Target, a DUF2642 domain-containing protein from Aneurinibacillus: MMQYDKYIGKMIQLTYSDLDGELVCVVGHILYTLKNRAFVFETAEEGRQLIVYNRHVLDIKEVSTPPAFTAPEIAPDNFA

Starting binder, a 112-residue nanobody (VHH): EVQLVESGGGLVQAGGSLRLSCVASGITIEDNTMAWYRQPPGNERDWVATIDPEGTFYADSVKGRFTVSRDNAKNTLYLQMNSLEPEDTATYYCWDIDDEIWGQGTLVTVSS

Predicted complex (target, then binder):
Amino acid sequence: MMQYDKYIGKMIQLTYSDLDGELVCVVGHILYTLKNRAFVFETAEEGRQLIVYNRHVLDIKEVSTPPAFTAPEIAPDNFA
Amino acid sequence: EVQLVESGGGLVQAGGSLRLSCVASGITIEDNTMAWYRQPPGNERDWVATIDPEGTFYADSVKGRFTVSRDNAKNTLYLQMNSLEPEDTATYYCWDIDDEIWGQGTLVTVSS
Repeated sequence: MMQYDKYIGKMIQLTYSDLDGELVCVVGHILYTLKNRAFVFETAEEGRQLIVYNRHVLDIKEVSTPPAFTAPEIAPDNFA
Repeated sequence: EVQLVESGGGLVQAGGSLRLSCVASGITIEDNTMAWYRQPPGNERDWVATIDPEGTFYADSVKGRFTVSRDNAKNTLYLQMNSLEPEDTATYYCWDIDDEIWGQGTLVTVSS
């Protein structure tokens, strides 16, 4: 079991390196964990569902707001 | 020398069916977490379906229409696609999550 199981059911801001090596910051939630290797993530804005490897996660934090975007101050402002 | 090779794509009318195949070589997929994902023209890649030894999982957009399966004797992953819609038009990729390998893709075009 990896540490990300604890985020299931919670709205999070996820920063990760995608398969092309691009830094992505997105708000959403984890739908399923896939062994201790990856998870399926659903974006809050568009409901896109994608697979993210655990080892590509750079930062993950709970967000408290159901409309679901973090404050713009120092957080990434753009969502893919 | 490890490869996943997708096939079975093509042009199909809306409401039709296709079966995609993904043949693995250089690795054994039997106990692996395998996935299908797709990239619609001009869009980002989206998850479609996942199979592992414990079960199958589907994206909401394909639930009830698509079925993922595998034949371990042939080391082959399948995606049965029924009730196809124009929105299913994409290049479909086979993905071995455990080995972090994907294939070249097979194009599916659904015309209205």

The site lies mostly on the target's strands, where Tyr32, Leu34, Val40, Leu50, Ile51 and Tyr53 form a largely hydrophobic surface, joined by Leu19 from a loop. The target's Lys35, Arg37, Arg48 and Arg55 supply positive charge. All structures and binding effects described here come from computation, and none is an experimental result. Residues are numbered sequentially along each chain, without an antibody numbering scheme.

In the starting model, the binder's framework Trp47 lies across the hydrophobic surface, while Glu44 and Asp46 pair with target Arg48. CDR1 reaches the target's Leu34 and Lys35, CDR2 meets its Tyr32, and CDR3 sits around its Tyr53. Every mutation is in the binder and is made on the incumbent, the best design up to that point.

Step 1 is T50N+D98S, which underperforms the starting design in silico. In CDR2, Thr50 only grazes the target's Leu34 and Ile51, whereas Asp98 in CDR3 forms salt bridges with its Lys35 and Arg37. The variant cannot be placed reliably on the target. Lost charge pairing is a plausible cause, but the mutations are not tested separately.

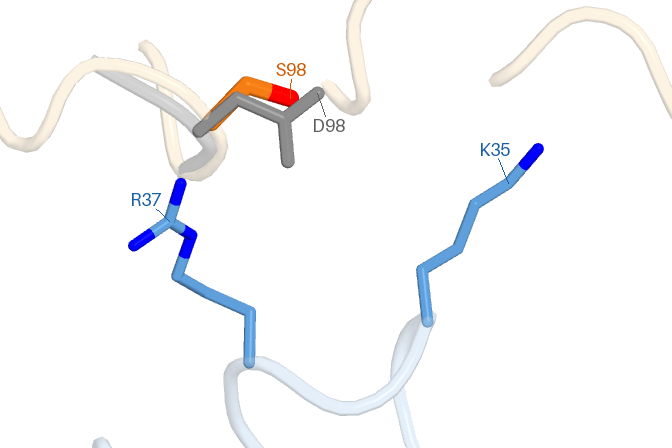
D98S beside target Lys35 and Arg37, with the old side chain in gray, the new one in orange and target residues in blue. Here and below, any dashes link polar atoms that lie close in one sampled model; a bond that most other predictions lack is treated as absent in the text.

With D98K+E100Y in step 2, predicted binding is sharply reduced. Both CDR3 acids pair with basic target residues, Asp98 with Lys35 and Arg37, and Glu100 with Arg55. The mutations remove those charges and put a lysine where it would probably be repelled. No dependable pose emerges to show which matters more.

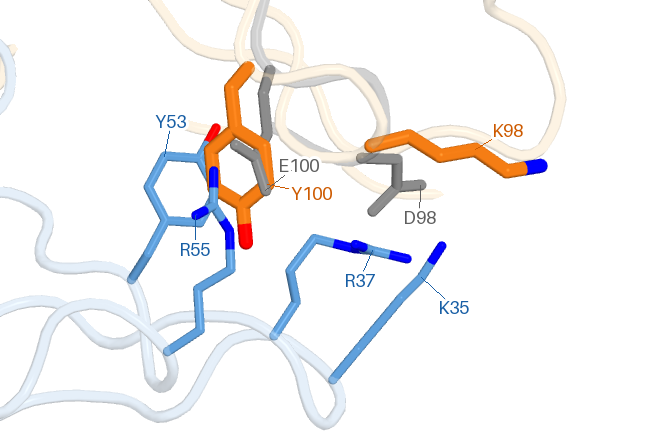
D98K+E100Y laid onto the earlier design's pose, with target Lys35, Arg37, Tyr53 and Arg55.

Step 3, I97S, reduces predicted binding. Ile97 in CDR3 rests against the target's Ile51 and Tyr53, and its backbone hydrogen-bonds to that tyrosine. Serine could still offer the backbone bond, yet the variant finds no convincing placement, which suggests that the nonpolar bulk matters.

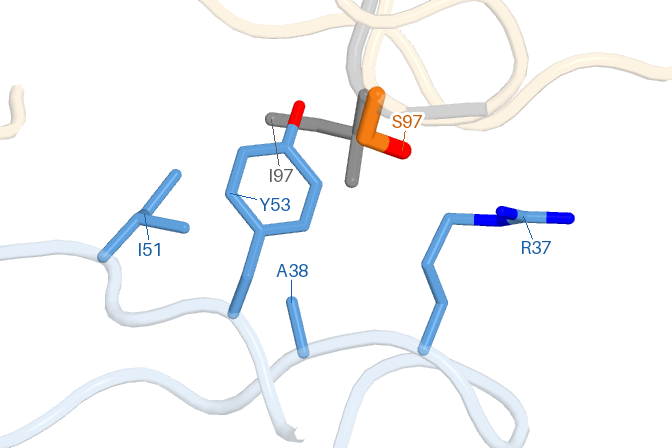
I97S laid onto the earlier design's pose, with target Arg37, Ala38, Ile51 and Tyr53.

In step 4, I97L leaves predicted binding essentially unchanged. Leucine reproduces isoleucine's packing and backbone bond, and the binder's Thr50 and Phe57 settle against target Leu34 without a net benefit. Either branched hydrocarbon seems to suit this position. The starting design remains the incumbent.

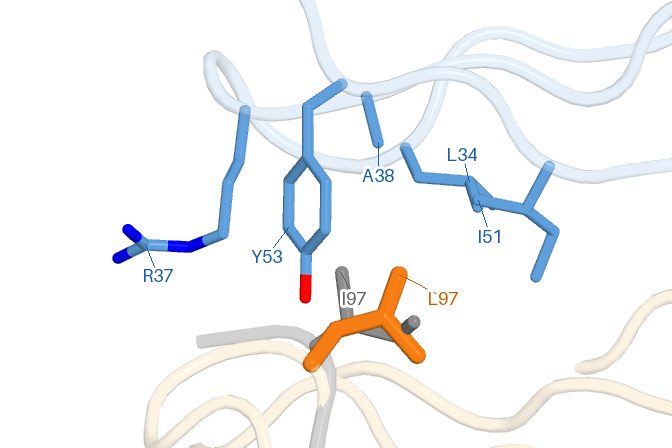
I97L among target Leu34, Arg37, Ala38, Ile51 and Tyr53.

Step 5 makes D98H alone and underperforms badly in silico. Histidine is bulkier than aspartate and mostly neutral, so it cannot replace the salt bridges to the target's Lys35 and Arg37. The pose becomes uncertain, and this time the loss traces to position 98 alone.

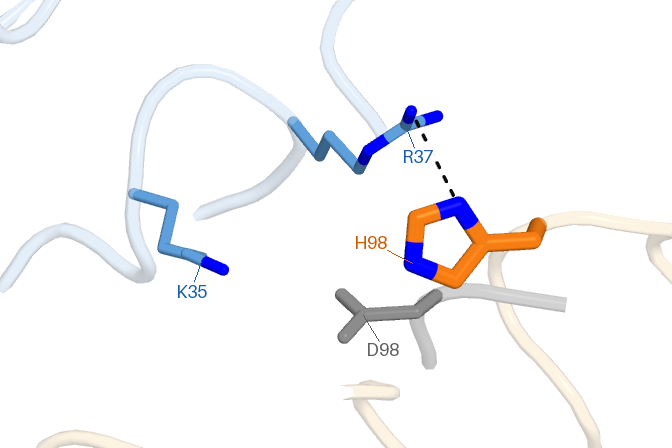
D98H next to target Lys35 and Arg37.

Step 6 brings D52E+F57L, both in CDR2, and the modelled interface improves. Asp52 has no persistent contact, while the longer glutamate just reaches the target's Leu34 and Lys35. Leu57 packs against target Tyr32 as phenylalanine did, and binder Thr50 now rests on target Leu34. The loop may sit more snugly, though neither mutation can take the credit alone. Both pass into the new incumbent.

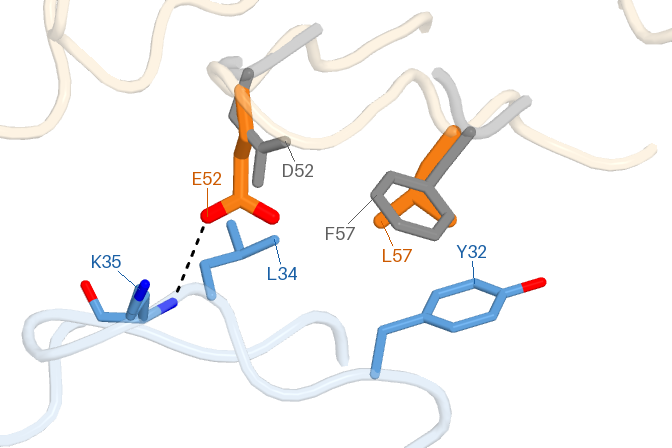
D52E+F57L with target Tyr32, Leu34 and Lys35.

G55R, in step 7, outperforms the incumbent in silico. Glycine at this CDR2 position makes no lasting contact, but arginine extends to hydrogen-bond with the backbone of target Thr33. The binder's own Thr33 also regains its packing against target Leu34. A long hydrogen-bond donor appears to secure this edge of the site, and G55R is carried forward.

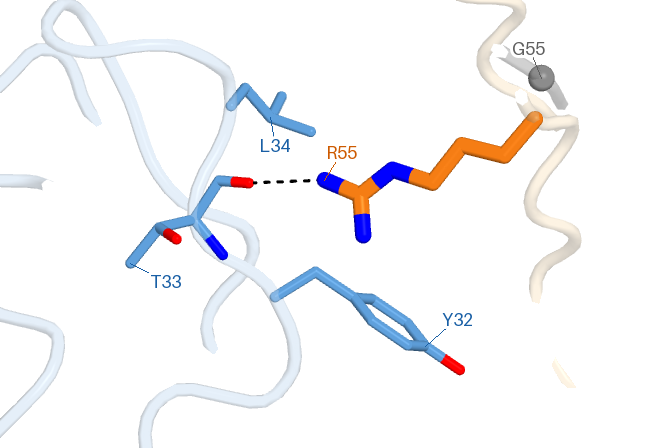
G55R near target Tyr32, Thr33 and Leu34.

Step 8 combines T33D+I97L, and the modelled interface deteriorates. In CDR1, Asp33 trades threonine's packing on target Leu34 for salt bridges with the target's Lys35 and Arg37. The binder's Asp31 and Asp98 both lose hold of that lysine, its Thr50 leaves Leu34, and Leu97 keeps only its backbone bond. A new contact between binder Trp102 and target Leu19 does not compensate. Since I97L was neutral on an earlier background, the likelier cause is the added acid competing for partners already engaged.

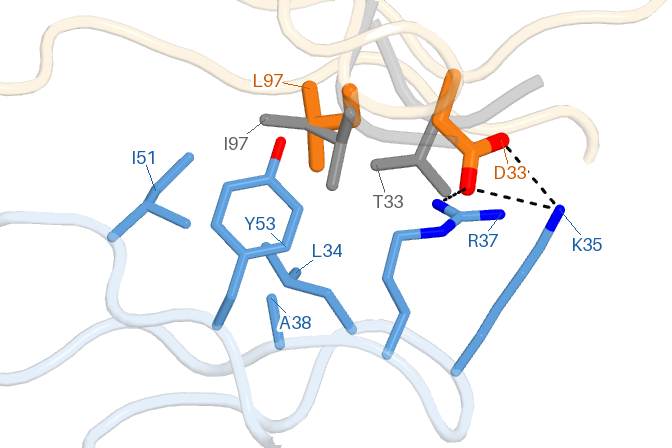
T33D+I97L with target Leu34, Lys35, Arg37, Ala38, Ile51 and Tyr53.

Predicted binding is greatly reduced by T50R in step 9. The incumbent's Thr50 fits against target Leu34, and with arginine there the model settles on no clear pose. A long, charged side chain probably cannot be accommodated against this nonpolar patch.

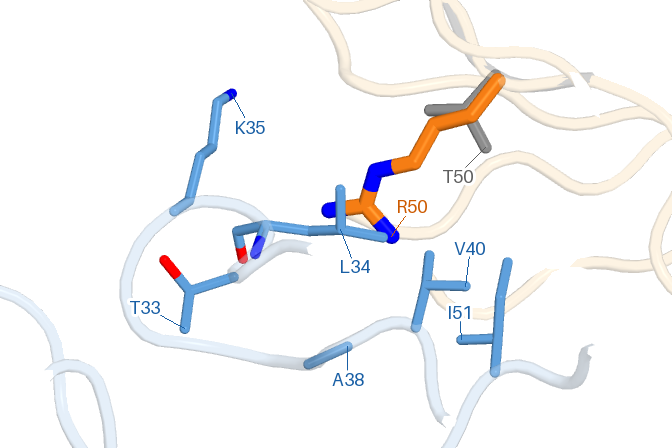
T50R laid onto the earlier design's pose, with target Thr33, Leu34, Lys35, Ala38, Val40 and Ile51.

Step 10 is R55L+D98W, and it underperforms by a wide margin in silico. Leucine cannot make arginine's hydrogen bond to the backbone of target Thr33 and loses steady contact. Trp98 lies against target Arg37 and forms a backbone hydrogen bond with it, but the salt bridges are gone. CDR1 also loses contacts with the target's Leu34 and Lys35. The added hydrophobic bulk seems a poor exchange for these polar interactions.

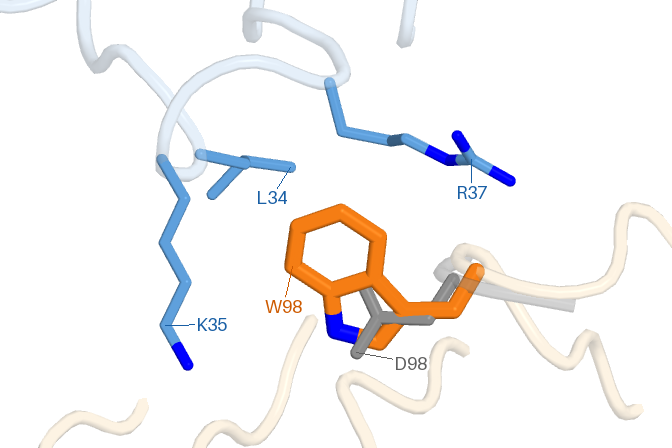
D98W with target Leu34, Lys35 and Arg37.

Under D96E+E100P in step 11, the modelled interface deteriorates severely. Asp96 in CDR3 only brushes target Tyr53, and glutamate makes no stable contact. Pro100 still packs on that tyrosine but cannot pair with target Arg55. Binder Ile97 comes off target Ile51 and binder Thr33 off target Leu34, so the loop may be distorted as well as short of a charge.

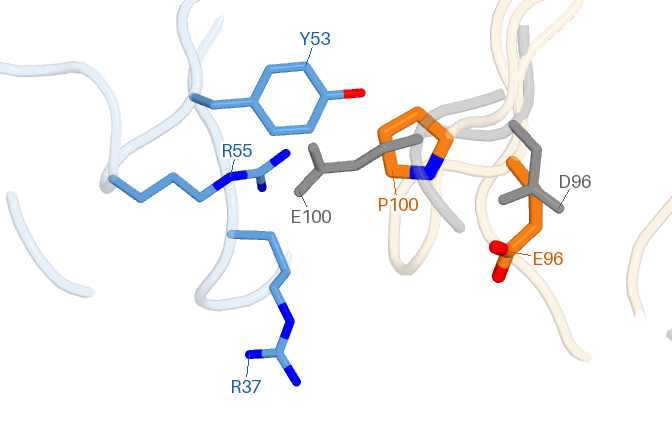
D96E+E100P near target Arg37, Tyr53 and Arg55.

Step 12, L57Y, underperforms in silico. Tyrosine keeps leucine's contact with target Tyr32 and adds one with Leu34, while binder Glu52 gains a hydrogen bond to the backbone of target Lys35. However, the binder's Arg55 loses its bond to the target's Thr33 backbone, and binder Asp60 loses a hydrogen bond to target Gln49. The larger ring may shift its neighbours at a cost that exceeds the extra packing.

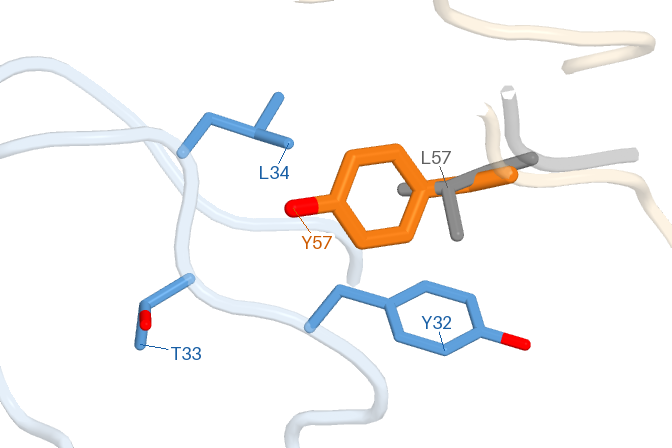
L57Y with target Tyr32, Thr33 and Leu34.

For D96G+I97N in step 13, predicted binding is reduced. Glycine gives up aspartate's slight contact with target Tyr53. Asn97 makes backbone hydrogen bonds to the target's Asn36 and Tyr53, but lacks isoleucine's packing on Ile51 and Tyr53. Other contacts rearrange, with the binder's Thr33 and Thr50 both leaving target Leu34. The result agrees with I97S in suggesting that position 97 needs a nonpolar side chain, although the flexible glycine may contribute.

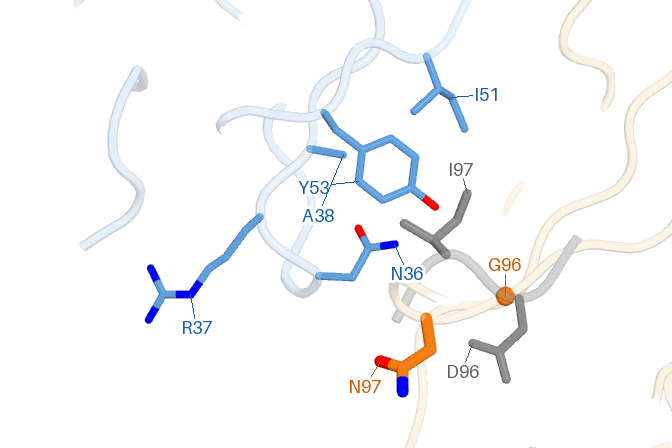
D96G+I97N with target Asn36, Arg37, Ala38, Ile51 and Tyr53.

The modelled interface deteriorates with E100R in step 14. Arg100 packs against the target's Tyr53 and Arg55, but puts a positive charge beside that arginine, where glutamate had formed a salt bridge. Binder Thr33 also slips off target Leu34. Swapping attraction for repulsion is the likely cost.

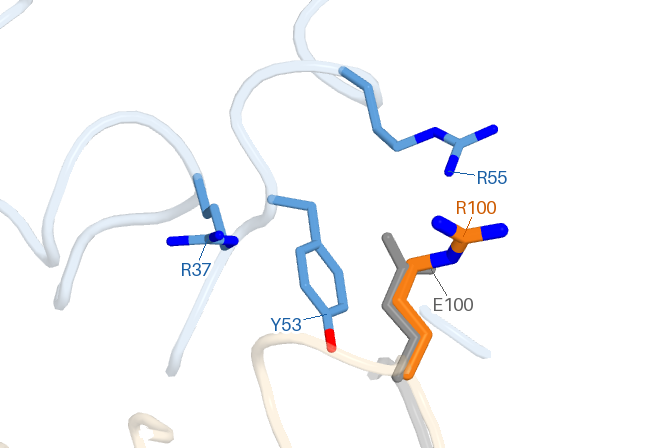
E100R facing target Arg37, Tyr53 and Arg55.

Step 15 pairs R55K+E100A and underperforms in silico. The binder's Lys55 keeps the positive charge, yet only skims target Thr33 and misses arginine's hydrogen bond. Ala100 hardly reaches the target's Tyr53 and Arg55, and the binder's framework Tyr37 loses its packing and hydrogen bond with target Ile51. Either shortened side chain could be responsible.

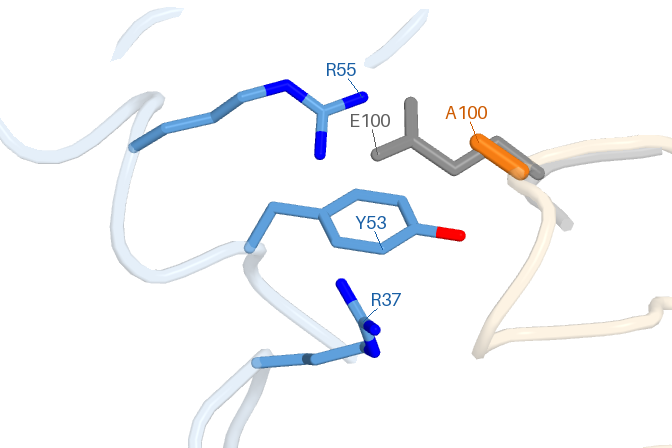
E100A near target Arg37, Tyr53 and Arg55.

In step 16, E100D improves predicted binding. Aspartate retains glutamate's salt bridge to target Arg55 and its packing on Tyr53, and adds a hydrogen bond to that tyrosine. Nearby, the binder's framework Trp102 comes to rest on target Leu19. The shorter acid appears to place its carboxylate where it can serve both partners. E100D joins the incumbent.

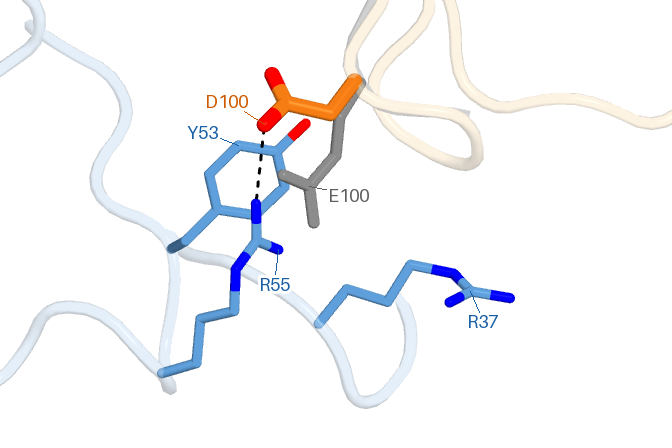
E100D with target Arg37, Tyr53 and Arg55.

Step 17, T56K+A59S, makes no appreciable difference to predicted binding. In CDR2, neither threonine nor lysine at position 56 engages the target consistently, and Ser59 grazes target Gln49 just as alanine does. Binder Trp47 loses contact with target Tyr32, and binder Glu44 moves near the like-charged target Asp18, at no evident net cost. The incumbent stands.

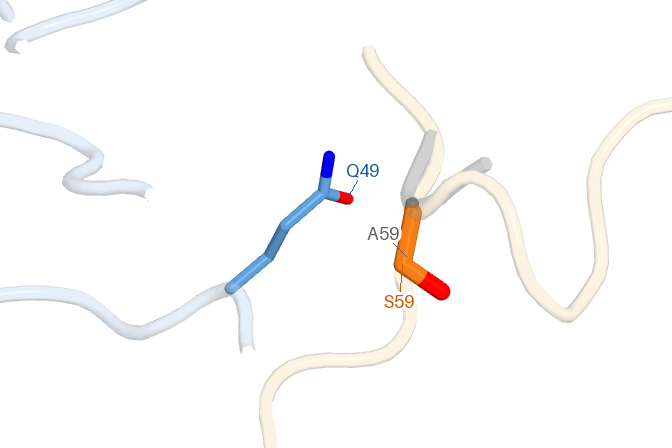
A59S beside target Gln49.

With D98N in step 18, predicted binding is strongly reduced. Asparagine has nearly the shape of aspartate but no charge. It loses the salt bridges to the target's Lys35 and Arg37, retaining only a faint contact with the arginine, and binder Asp31 loses its backbone bond to the lysine. So small a structural change points to the negative charge as what matters here.

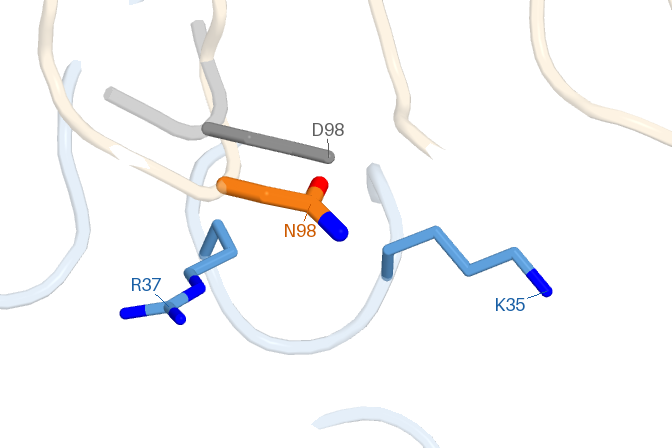
D98N next to target Lys35 and Arg37.

The best design overall comes from step 16 and carries D52E+G55R+F57L+E100D. It far outperforms the starting nanobody in silico, though its predicted interface is only moderately confident.

Final binder: EVQLVESGGGLVQAGGSLRLSCVASGITIEDNTMAWYRQPPGNERDWVATIEPERTLYADSVKGRFTVSRDNAKNTLYLQMNSLEPEDTATYYCWDIDDDIWGQGTLVTVSS

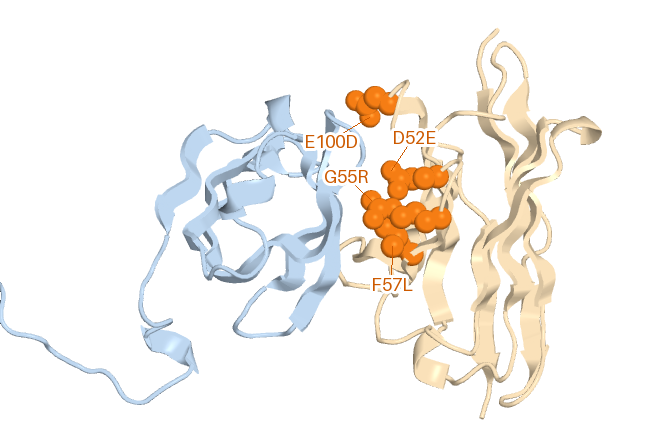
The whole final complex, with the target in pale blue, the binder in pale orange and the side chains that differ from the start as orange spheres.

Against this target, the predictions favor a nonpolar centre flanked by precisely placed acids. The binder's Tyr37, Trp47 and Trp95 cover the surface around target Ile51, Trp47 pairs backbone to backbone with target Gln49, and Glu44 and Asp46 engage target Arg48. These binder positions are never mutated, so their importance is inferred from contacts alone.

In CDR3, the clearest predicted preference is for aspartate at position 98, facing the target's Lys35 and Arg37, since every variant that replaces it fares worse. Position 100 is best served by an acid for target Arg55, with aspartate ahead of glutamate. Position 97 favors a branched hydrophobe against the target's Ile51 and Tyr53, and leucine offers no gain over isoleucine.

In CDR2, the models favor arginine at position 55 to reach the backbone of target Thr33, and a compact threonine at position 50 against target Leu34. Leucine at 57, introduced together with glutamate at 52, does better than tyrosine beside target Tyr32. Positions 56 and 59 tolerate the one pair of mutations tried.

The predictions argue against neutralizing or reversing the acids at binder positions 98 and 100, placing a small polar residue at 97, or putting arginine at 50. They also give reason to be wary of an extra acid at binder position 33, and of any new contact that displaces those already in place.